User: The target is phosphoribosyl-dephospho-CoA transferase from Bacillales.

Target sequence: MEIRTHDIIRVDDISKLVCLTEVPEWVTGELTDKPFVVVRRAAGLEGRVPVGIRGETRNQRFGCFLPEEECSIVISPEQLTKEKPWKQTDRRLSIVAIEVLDRVDELMTSEEMIWGPTGSVGFELASGLDTAHAGSDLDLVIRSDQPLPMDKAKRLVQELSQFPVHIDVQLETGKGACSLAEYSRGQDSLLLKTVNGPMLVKDPWSEH

Starting binder: VKTEKEREVIELFKRVLEAFEEELEWLGESSPEKRRIIEIAKKMAAEKGIMSPEEANKLIEKLWDEYRKNR

This is the structural model for those sequences.
């Protein structure tokens, strides 16, 4: 089973986390209440997946590692899209970012995109815990192993801009991720986030 | 034309600096030195006003090297 950035992993035993720095007290509290971690875009340690824990504030982020043998329950953004757990929750009645998922799904299906929710919405859908709020953005990933046609990228950005919530899309290329909106502008250079750090590239699918 | 592209690059470089700040948040590290290096890079970018892609990538490599040294 391949584990990728944005995957959510349930941690059955927090003592198995490998932390290279002192663990803040808030992290232990978070994992007791919400025993789930997010796979980060970072270099792994041999046999260990880079993961992260988010607290209640933007400044509460903590990165560590989880041994591959402890990664038994892995929930990908695409699995959330396949199972569509947002159809089974009353949360969509009060959270706009969840409410729109049916319409986002229709758009992505019509464009034949491999996609899934990430961020606070993706975390809530994977964990069943209330982590999104009324003001939450909707964070999405689109996976494309092949160059995404520019006309399609522009169409997607335009359609997504019509929703009553701010939608951020990361385009995962296999080399890293870039903003779909930035890619759609067609500039000569764009920011690609890779496991070796952010960089400027001309083509997010090629090595140059 | 050329200057316009260099303005685009400097704006992208600023977004690269924001990405480095996000990475620092994950490490649970409160290193004033790493944050200061990023602030110096922000000031330099503001003073230049334009930047070639080659210049930007050299600076990014430097920042990444400093980041790795002080894990």
């Amino acid at each position: 089973m391949e584990i990728r950035t944005h995957d959510i992993i349930r941690v059955d035993d927090i003592s198995k986390l490998v932390c290279l720095t002192e663990v803040p007290e808030w992290v232990t509290g978070e994992l007791t209440d919400k025993p789930f971690v997010v796979v980060r875009r970072a270099a792994g340690l041999e046999g260990r997946v880079p993961v992260g824990i988010r607290g209640e504030t933007r400044n509460q982020r903590f990165g560590c590692f989880l041994p591959e043998e402890e990664c038994s329950i892995v929930i990908s953004p695409e699995q959330l899209t396949k199972e569509k757990p947002w159809k089974q929750t009353d949360r969509r009645l009060s959270i706009v970012a969840i409410e729109v998922l049916d319409r986002v799904d229709e758009l992505m299906t019509s464009e034949e995109m491999i996609w899934g929710p990430t961020g606070s919405v993706g975390f809530e859908l994977a964990s069943g815990l209330d982590t999104a709020h009324a003001g939450s953005d909707l964070d999405l990933v689109i996976r494309s192993d092949q160059p995404l046609p520019m006309d399609k990228a522009k169409r997607l950005v335009q359609e997504l801009s019509q929703f009553p919530v701010h939608i951020d899309v990361q385009l995962e290329t296999g080399k890293g991720a870039c903003s779909l909106a930035e890619y759609s502008r067609g500039q000569d250079s764009l920011l690609l986030k890779t496991v070796n750090g952010p960089m400027l590239v001309k083509d997010p699918w090629s090595e140059h | 034309v050329k200057t316009e592209k260099e303005r685009e690059v400097i704006e992208l470089f600023k977004r690269v600096l924001e990405a480095f700040e996000e990475e620092l948040e994950w490490l649970g590290e409160s290193s004033p030195e790493k944050r200061r290096i990023i602030e110096i890079a922000k000031k330099m970018a503001a003073e230049k006003g334009i930047m070639s892609p080659e210049e930007a990538n050299k600076l990014i490599e430097k920042l990444w090297d400093e980041y790795r040294k002080n894990r």

Advisor: Every structure and every effect on binding here is computed, not measured.

User: Is binding to the target enhanced by the E25L variant?

Advisor: Yes, it is predicted to be enhanced. The binder's Glu25, in helix 1, forms a salt bridge with the target's Arg61. Leucine gives that up but still packs against the arginine, whose nonpolar stem may suit it. The binder's Asn57 also reaches the target's Leu200. This variant becomes the parent sequence.

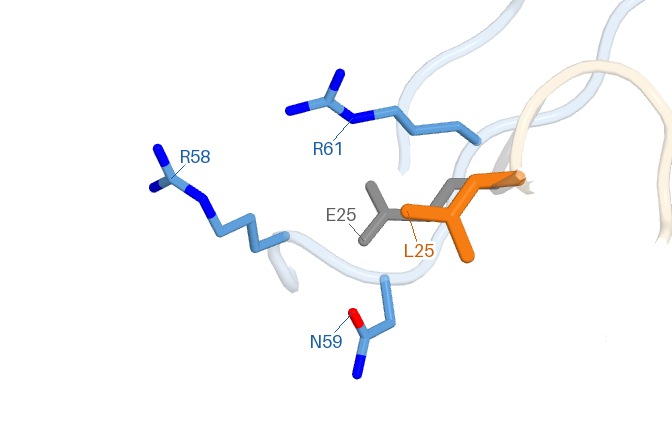
E25L beside the target's Arg58, Asn59 and Arg61, with the old side chain gray, the new one orange and target residues blue. These views use one predicted model apiece and draw its polar contacts as dashes; the text follows the consensus of the predictions, so the two can differ.

User: Which direction does binding move with E8G, L12I, E23D and L25G?

Advisor: Sharply downward in the prediction, so the parent stays. The binder shifts, position 12 leaves the target's Ser189, Leu190 and Leu200, and the salt bridge from position 23 to the target's Arg40 disappears. Both glycines shed packing and may also loosen the helix.

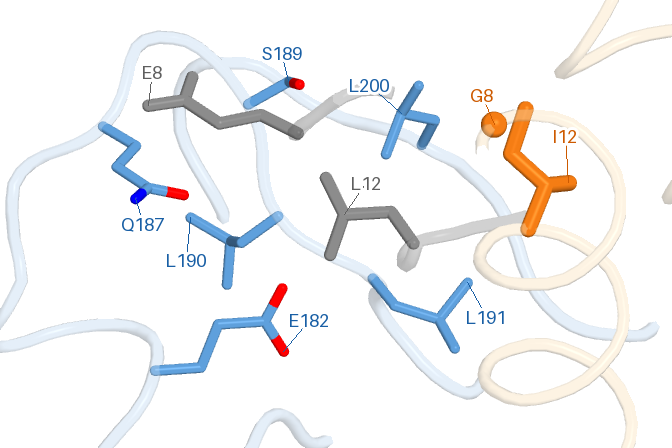
L12I and E8G near the target's Gln187, Ser189, Leu190 and Leu200.

User: Suppose W26E were present. Would this become a poorer binder?

Advisor: Yes, a far poorer one is predicted. The binder's Trp26 lies against the target's Arg40, Gly52, Arg54, Arg61 and Phe62, and makes a backbone hydrogen bond with Gly63. Glutamate only grazes Arg61, and the binder shifts, suggesting that the broad ring anchors this parent.

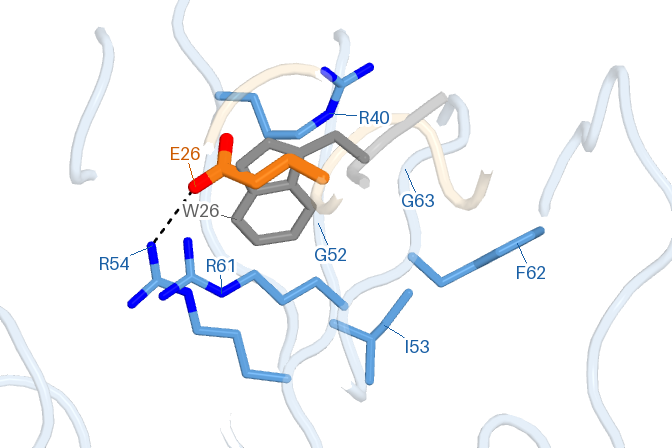
W26E with the target's Arg40, Arg54, Arg61 and Phe62.

User: If E8H and W26E were made, would you call the result stronger or weaker?

Advisor: Much weaker, as modelled. The binder's His8 adds a hydrogen bond to the backbone of the target's Ser189, and Glu26 pairs with the target's Arg40. These apparently cannot make up for the lost ring and for Leu25 leaving the target's Arg61.

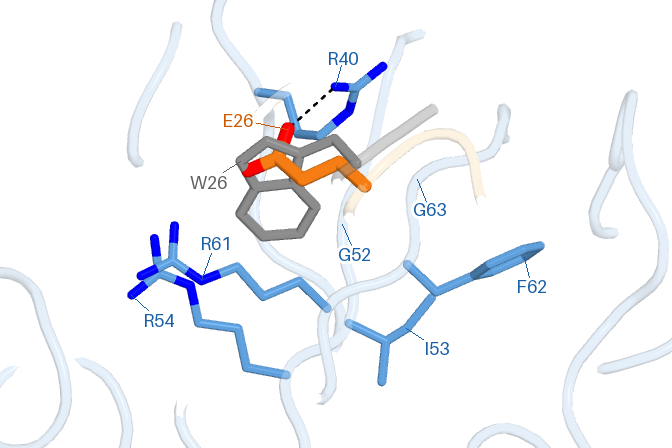
W26E amid the target's Arg40, Arg61 and Gly63.

User: Do F13M, V16I, E22A and L27E cost us anything in binding?

Advisor: Yes, a large loss is predicted, with no reliable placement on the target. Of these binder residues, only Val16 is well packed in the parent, against the target's Leu191, Pro198 and Leu200. Isoleucine might crowd that spot, but four replacements obscure the cause.

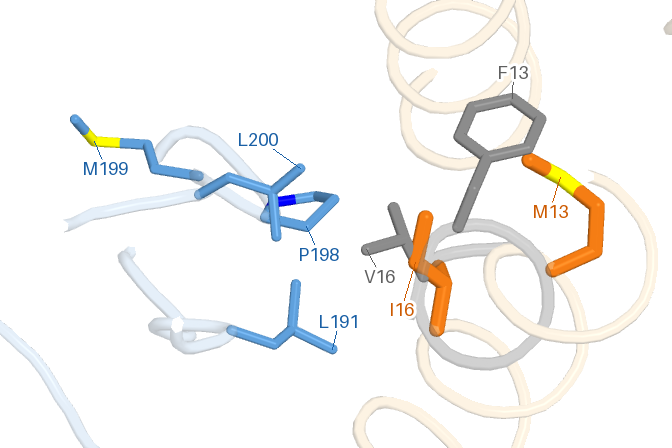
V16I and F13M near the target's Leu191, Pro198 and Leu200.

User: Can E23D, L25Y, W26Q and N57L be regarded as beneficial for engaging the target?

Advisor: No, they are predicted to be detrimental. The binder sits differently, with Tyr25 on the target's Arg61 and Phe62 but Gln26 making no lasting contact. Leucine at 57 cannot reproduce asparagine's hydrogen bond to the backbone of the target's Leu200.

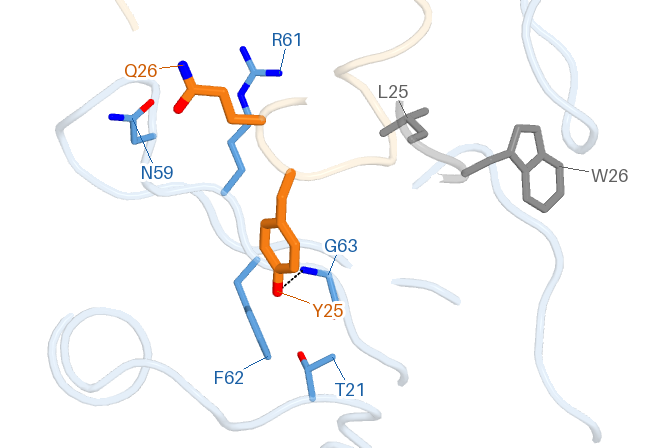
W26Q and L25Y near the target's Arg61 and Phe62, with the old binder superimposed on the new pose.

User: Do L25E and W26K enhance binding?

Advisor: No, predicted binding is greatly diminished, and no dependable complex emerges. Glu25 merely restores the starting residue, so suspicion falls on the binder's Lys26, which swaps the ring for a positive charge among target arginines.

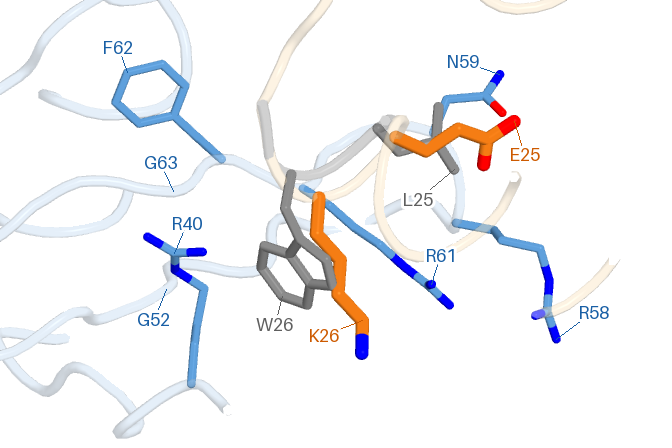
W26K and L25E by the target's Arg40, Arg61 and Phe62.

User: Which way does binding move with R15K and W26E?

Advisor: Far downward in the prediction, leaving the binder's position uncertain. The parent's Arg15 pairs with the target's Glu182 and rests on Leu191. Lysine keeps the charge, but its effect is unclear because W26E alone already does badly.

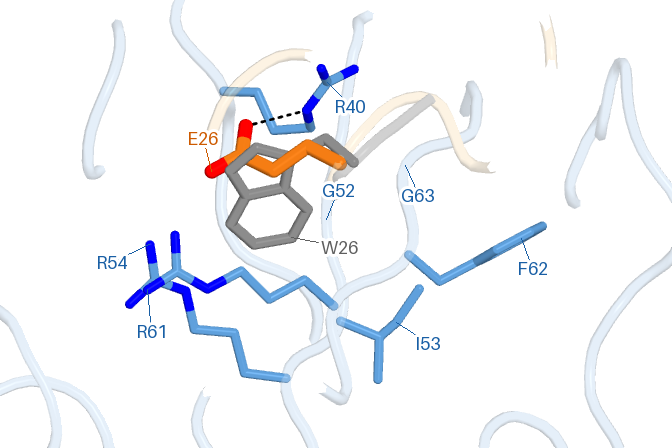
W26E near the target's Arg40, Arg54 and Arg61.

User: Suppose K5Y, L12Q, F13V and W26E were present. Would the binder be poorer?

Advisor: Yes, it is expected to be much poorer, with no trustworthy pose. Besides the loss of Trp26, the binder's Tyr5 cannot keep lysine's salt bridge to the target's Asp188, and Gln12 brings a polar group to the target's Leu190 and Leu200.

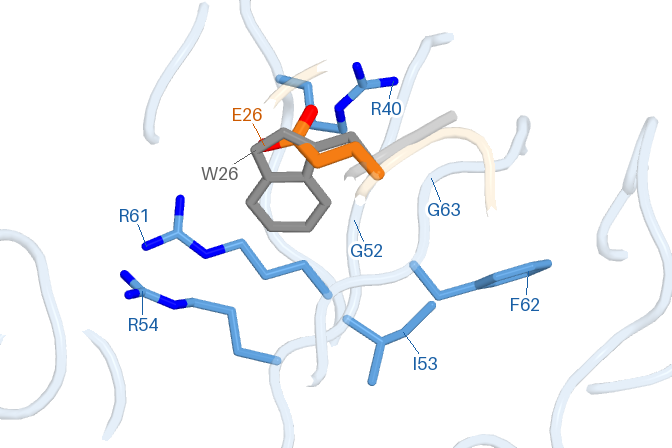
W26E by the target's Arg40 and Arg61, with the variant superimposed on the parent's pose.

User: Would K48R make a stronger or weaker binder?

Advisor: Weaker, by prediction. Neither residue at this position in the binder's helix 2 touches the target consistently, so the contacts offer no explanation.

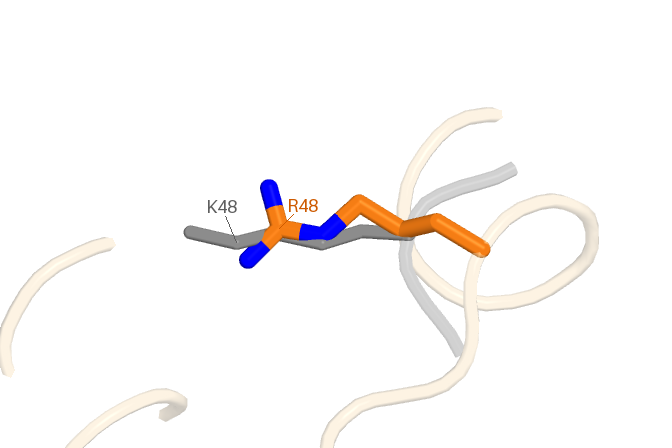
K48R, with no target residue close enough to draw.

User: Do E8T and W26Y cost us any binding?

Advisor: Yes, some predicted binding is lost. The binder's Thr8 still meets the target's Gln187, while Tyr26 keeps most of tryptophan's contacts and hydrogen bonds to the target's Arg54. The smaller ring may cover the site less well, though threonine could also be responsible.

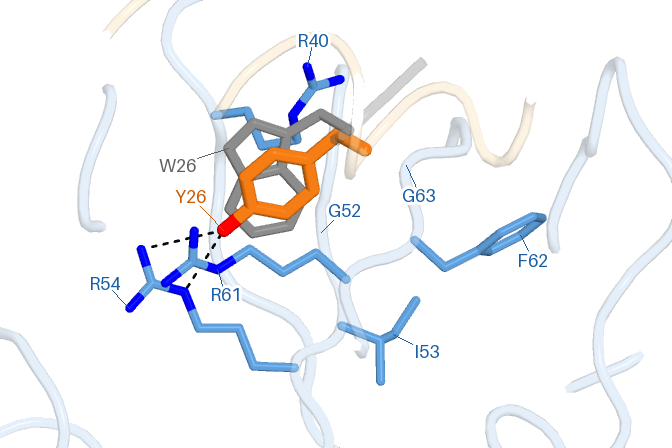
W26Y with the target's Arg40, Arg54, Arg61 and Phe62.

User: Are E8H, V16A, A19V and W26E beneficial together?

Advisor: Yes, they are predicted to be beneficial, and this becomes the parent sequence. The binder's His8 hydrogen bonds to the target's Ser189 backbone, and Glu26 forms a salt bridge with Arg40 while packing on Phe62 and Gly63. Since E8H with W26E fares badly, the difference lies in V16A and A19V, which are not tested separately.

The binder's Ala16 keeps only the target's Pro198, while Val19 covers both Pro198 and Lys193. Moving bulk one turn along the helix may seat it better: the binder's Ile60 and Trp64 now reach Pro198 too, and Glu22 settles against the target's Arg61.

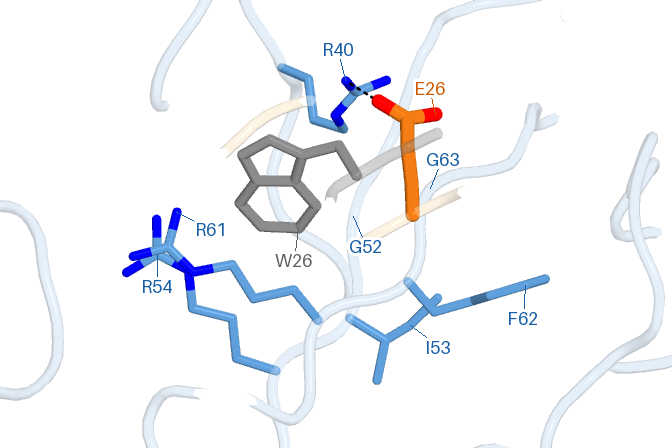
W26E beside the target's Arg40, Phe62 and Gly63.

User: Is binding enhanced by L12V, E22K, E26I and A56L?

Advisor: No, it is predicted to be severely diminished, without a credible pose. The binder loses the acids that pair with the target's Arg61 and Arg40, and Lys22 may repel Arg61. Val12 also offers less reach toward the target's Leu190 and Leu200.

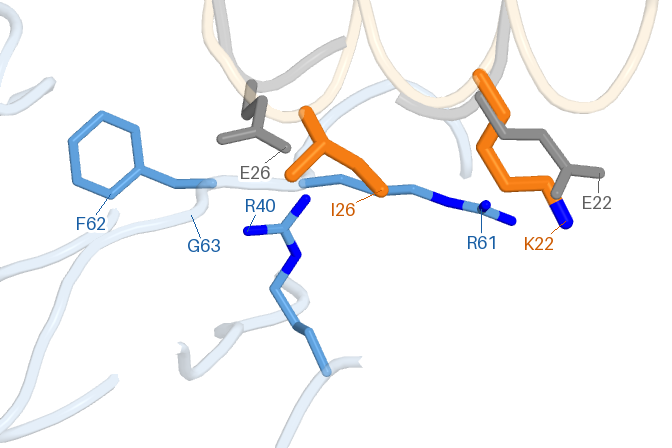
E26I and E22K near the target's Arg40 and Arg61.

User: Where does binding go with K14E?

Advisor: Nowhere; the prediction stays about flat, and the parent is kept. The binder's position 14 makes no regular target contact with either charge, which probably explains the tolerance.

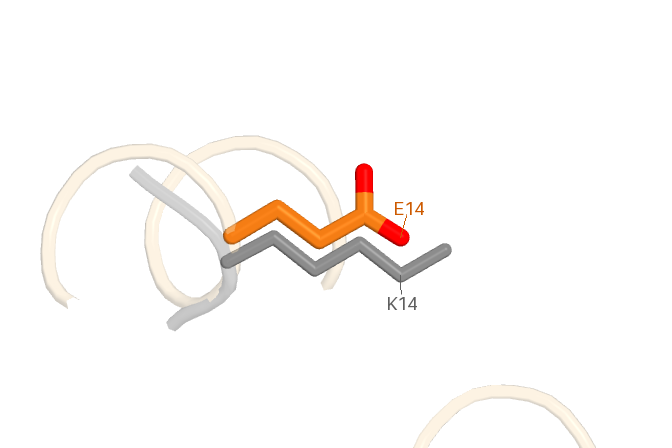
K14E, with no target residue near enough to show.

User: Suppose E29A and P53A were present. Would binding be poorer?

Advisor: No, it is predicted to be better, making this the parent sequence. In the binder's helix 3, Ala53 packs against the target's Leu200, which proline only brushes. Position 29, in a loop, stays clear of the target. The gain comes despite lost contacts, including the binder's Glu23 salt bridge to the target's Arg40, and neither replacement can claim it alone.

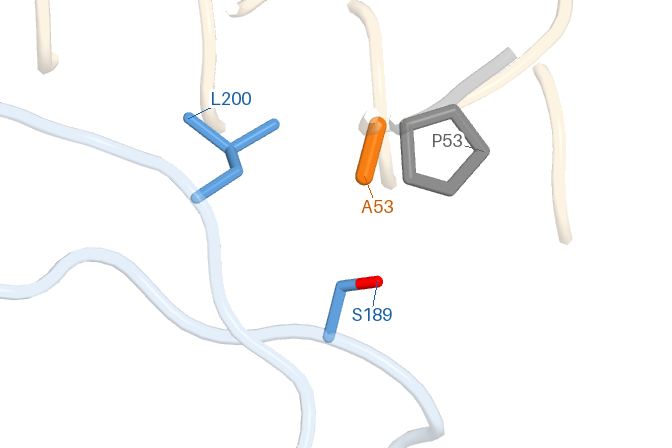
P53A next to the target's Ser189 and Leu200.

User: Would K43R and I50L give a stronger or weaker binder?

Advisor: Weaker, as computed. Neither binder position holds a target contact, so the effect is presumably indirect. Some packing is gained elsewhere, but the binder's Leu25, Glu26 and Ala53 lose packing on the target's Asn59, Arg40 and Leu200, respectively.

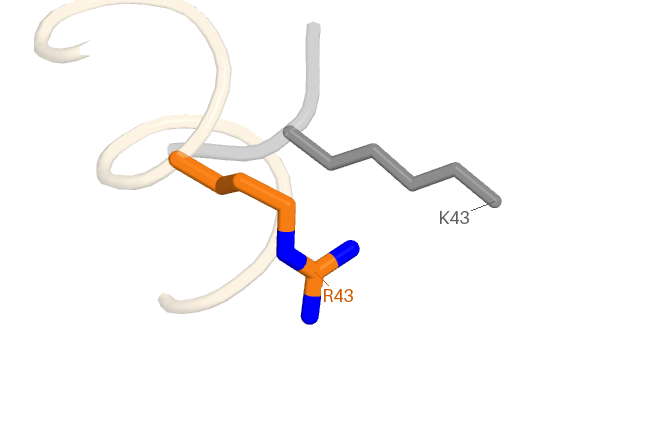
K43R, with no target residue within drawing range.

User: Do R15H, A16L, E26S and N57V cost us anything?

Advisor: Yes, the predicted loss is heavy, and the binder finds no convincing position. The replacements remove the side chains that form salt bridges with the target's Glu182 and Arg40 and hydrogen bond to its Leu200 backbone. The binder's Leu16 may also be too bulky beside Val19.

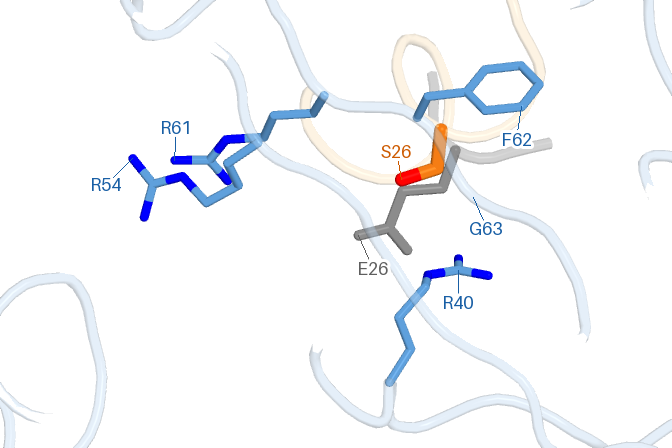
E26S near the target's Arg40, Arg61 and Gly63.

User: Can R15K, E22D, E26R and L27T be considered beneficial?

Advisor: No, the prediction is that they are detrimental, so the parent stays. The binder's Asp22 still pairs with the target's Arg61, but Arg26 puts positive charge near the target's Arg40 and Arg61. The binder's Lys15 loses the target's Glu182 and approaches Arg185. Repulsion at both sites is a plausible cause.

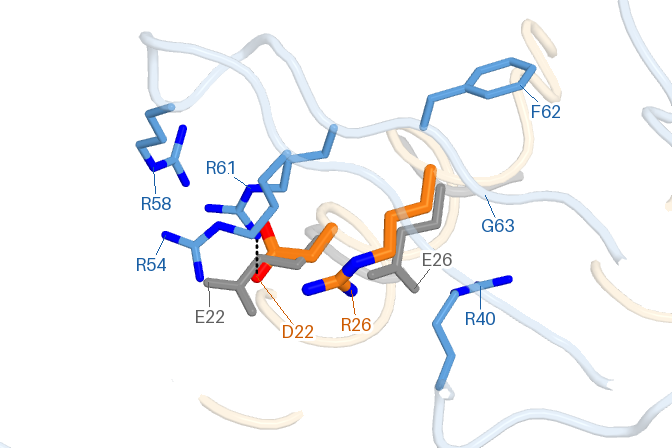
E26R and E22D by the target's Arg40 and Arg61.

User: Which design is best overall, and what does this target want?

Advisor: The best carries E8H, V16A, A19V, E25L, W26E, E29A and P53A, and is predicted to bind far better than the start, with a confidently modelled interface.

Final binder: VKTEKERHVIELFKRALEVFEEELLELGASSPEKRRIIEIAKKMAAEKGIMSAEEANKLIEKLWDEYRKNR

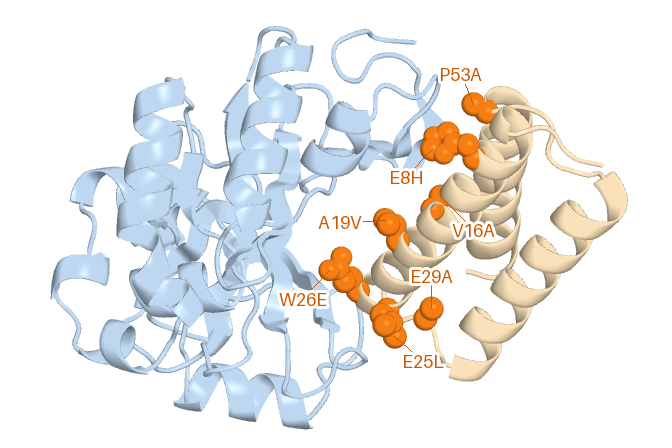
The final complex, with the target pale blue, the binder pale orange and side chains that differ from the start as orange spheres.

The predictions favor a first helix that matches charges at both ends and packs nonpolar side chains between them. At one end, the binder's Lys5 and Arg15 pair with the target's Asp188 and Glu182, and His8 hydrogen bonds to the Ser189 backbone. The binder's Leu12, small Ala16 and larger Val19 cover the target's patch around Leu190, Pro198 and Leu200. From helix 3, Ala53 packs on Leu200 and Asn57 hydrogen bonds to its backbone.

At the other end, the target's Arg61 and Arg40 are met by the binder's Glu22, nonpolar Leu25 and Glu26. Position 26 depends on context: tryptophan is favored with the original middle of the helix, and glutamate succeeds only in designs with Ala16 and Val19.

The predictions argue against positive charge facing those arginines, glycines in the contact helix, and replacing Leu12, Arg15 or Asn57, although all of that evidence comes from combined replacements. Even conservative changes away from the interface, such as K48R, can lower predicted binding.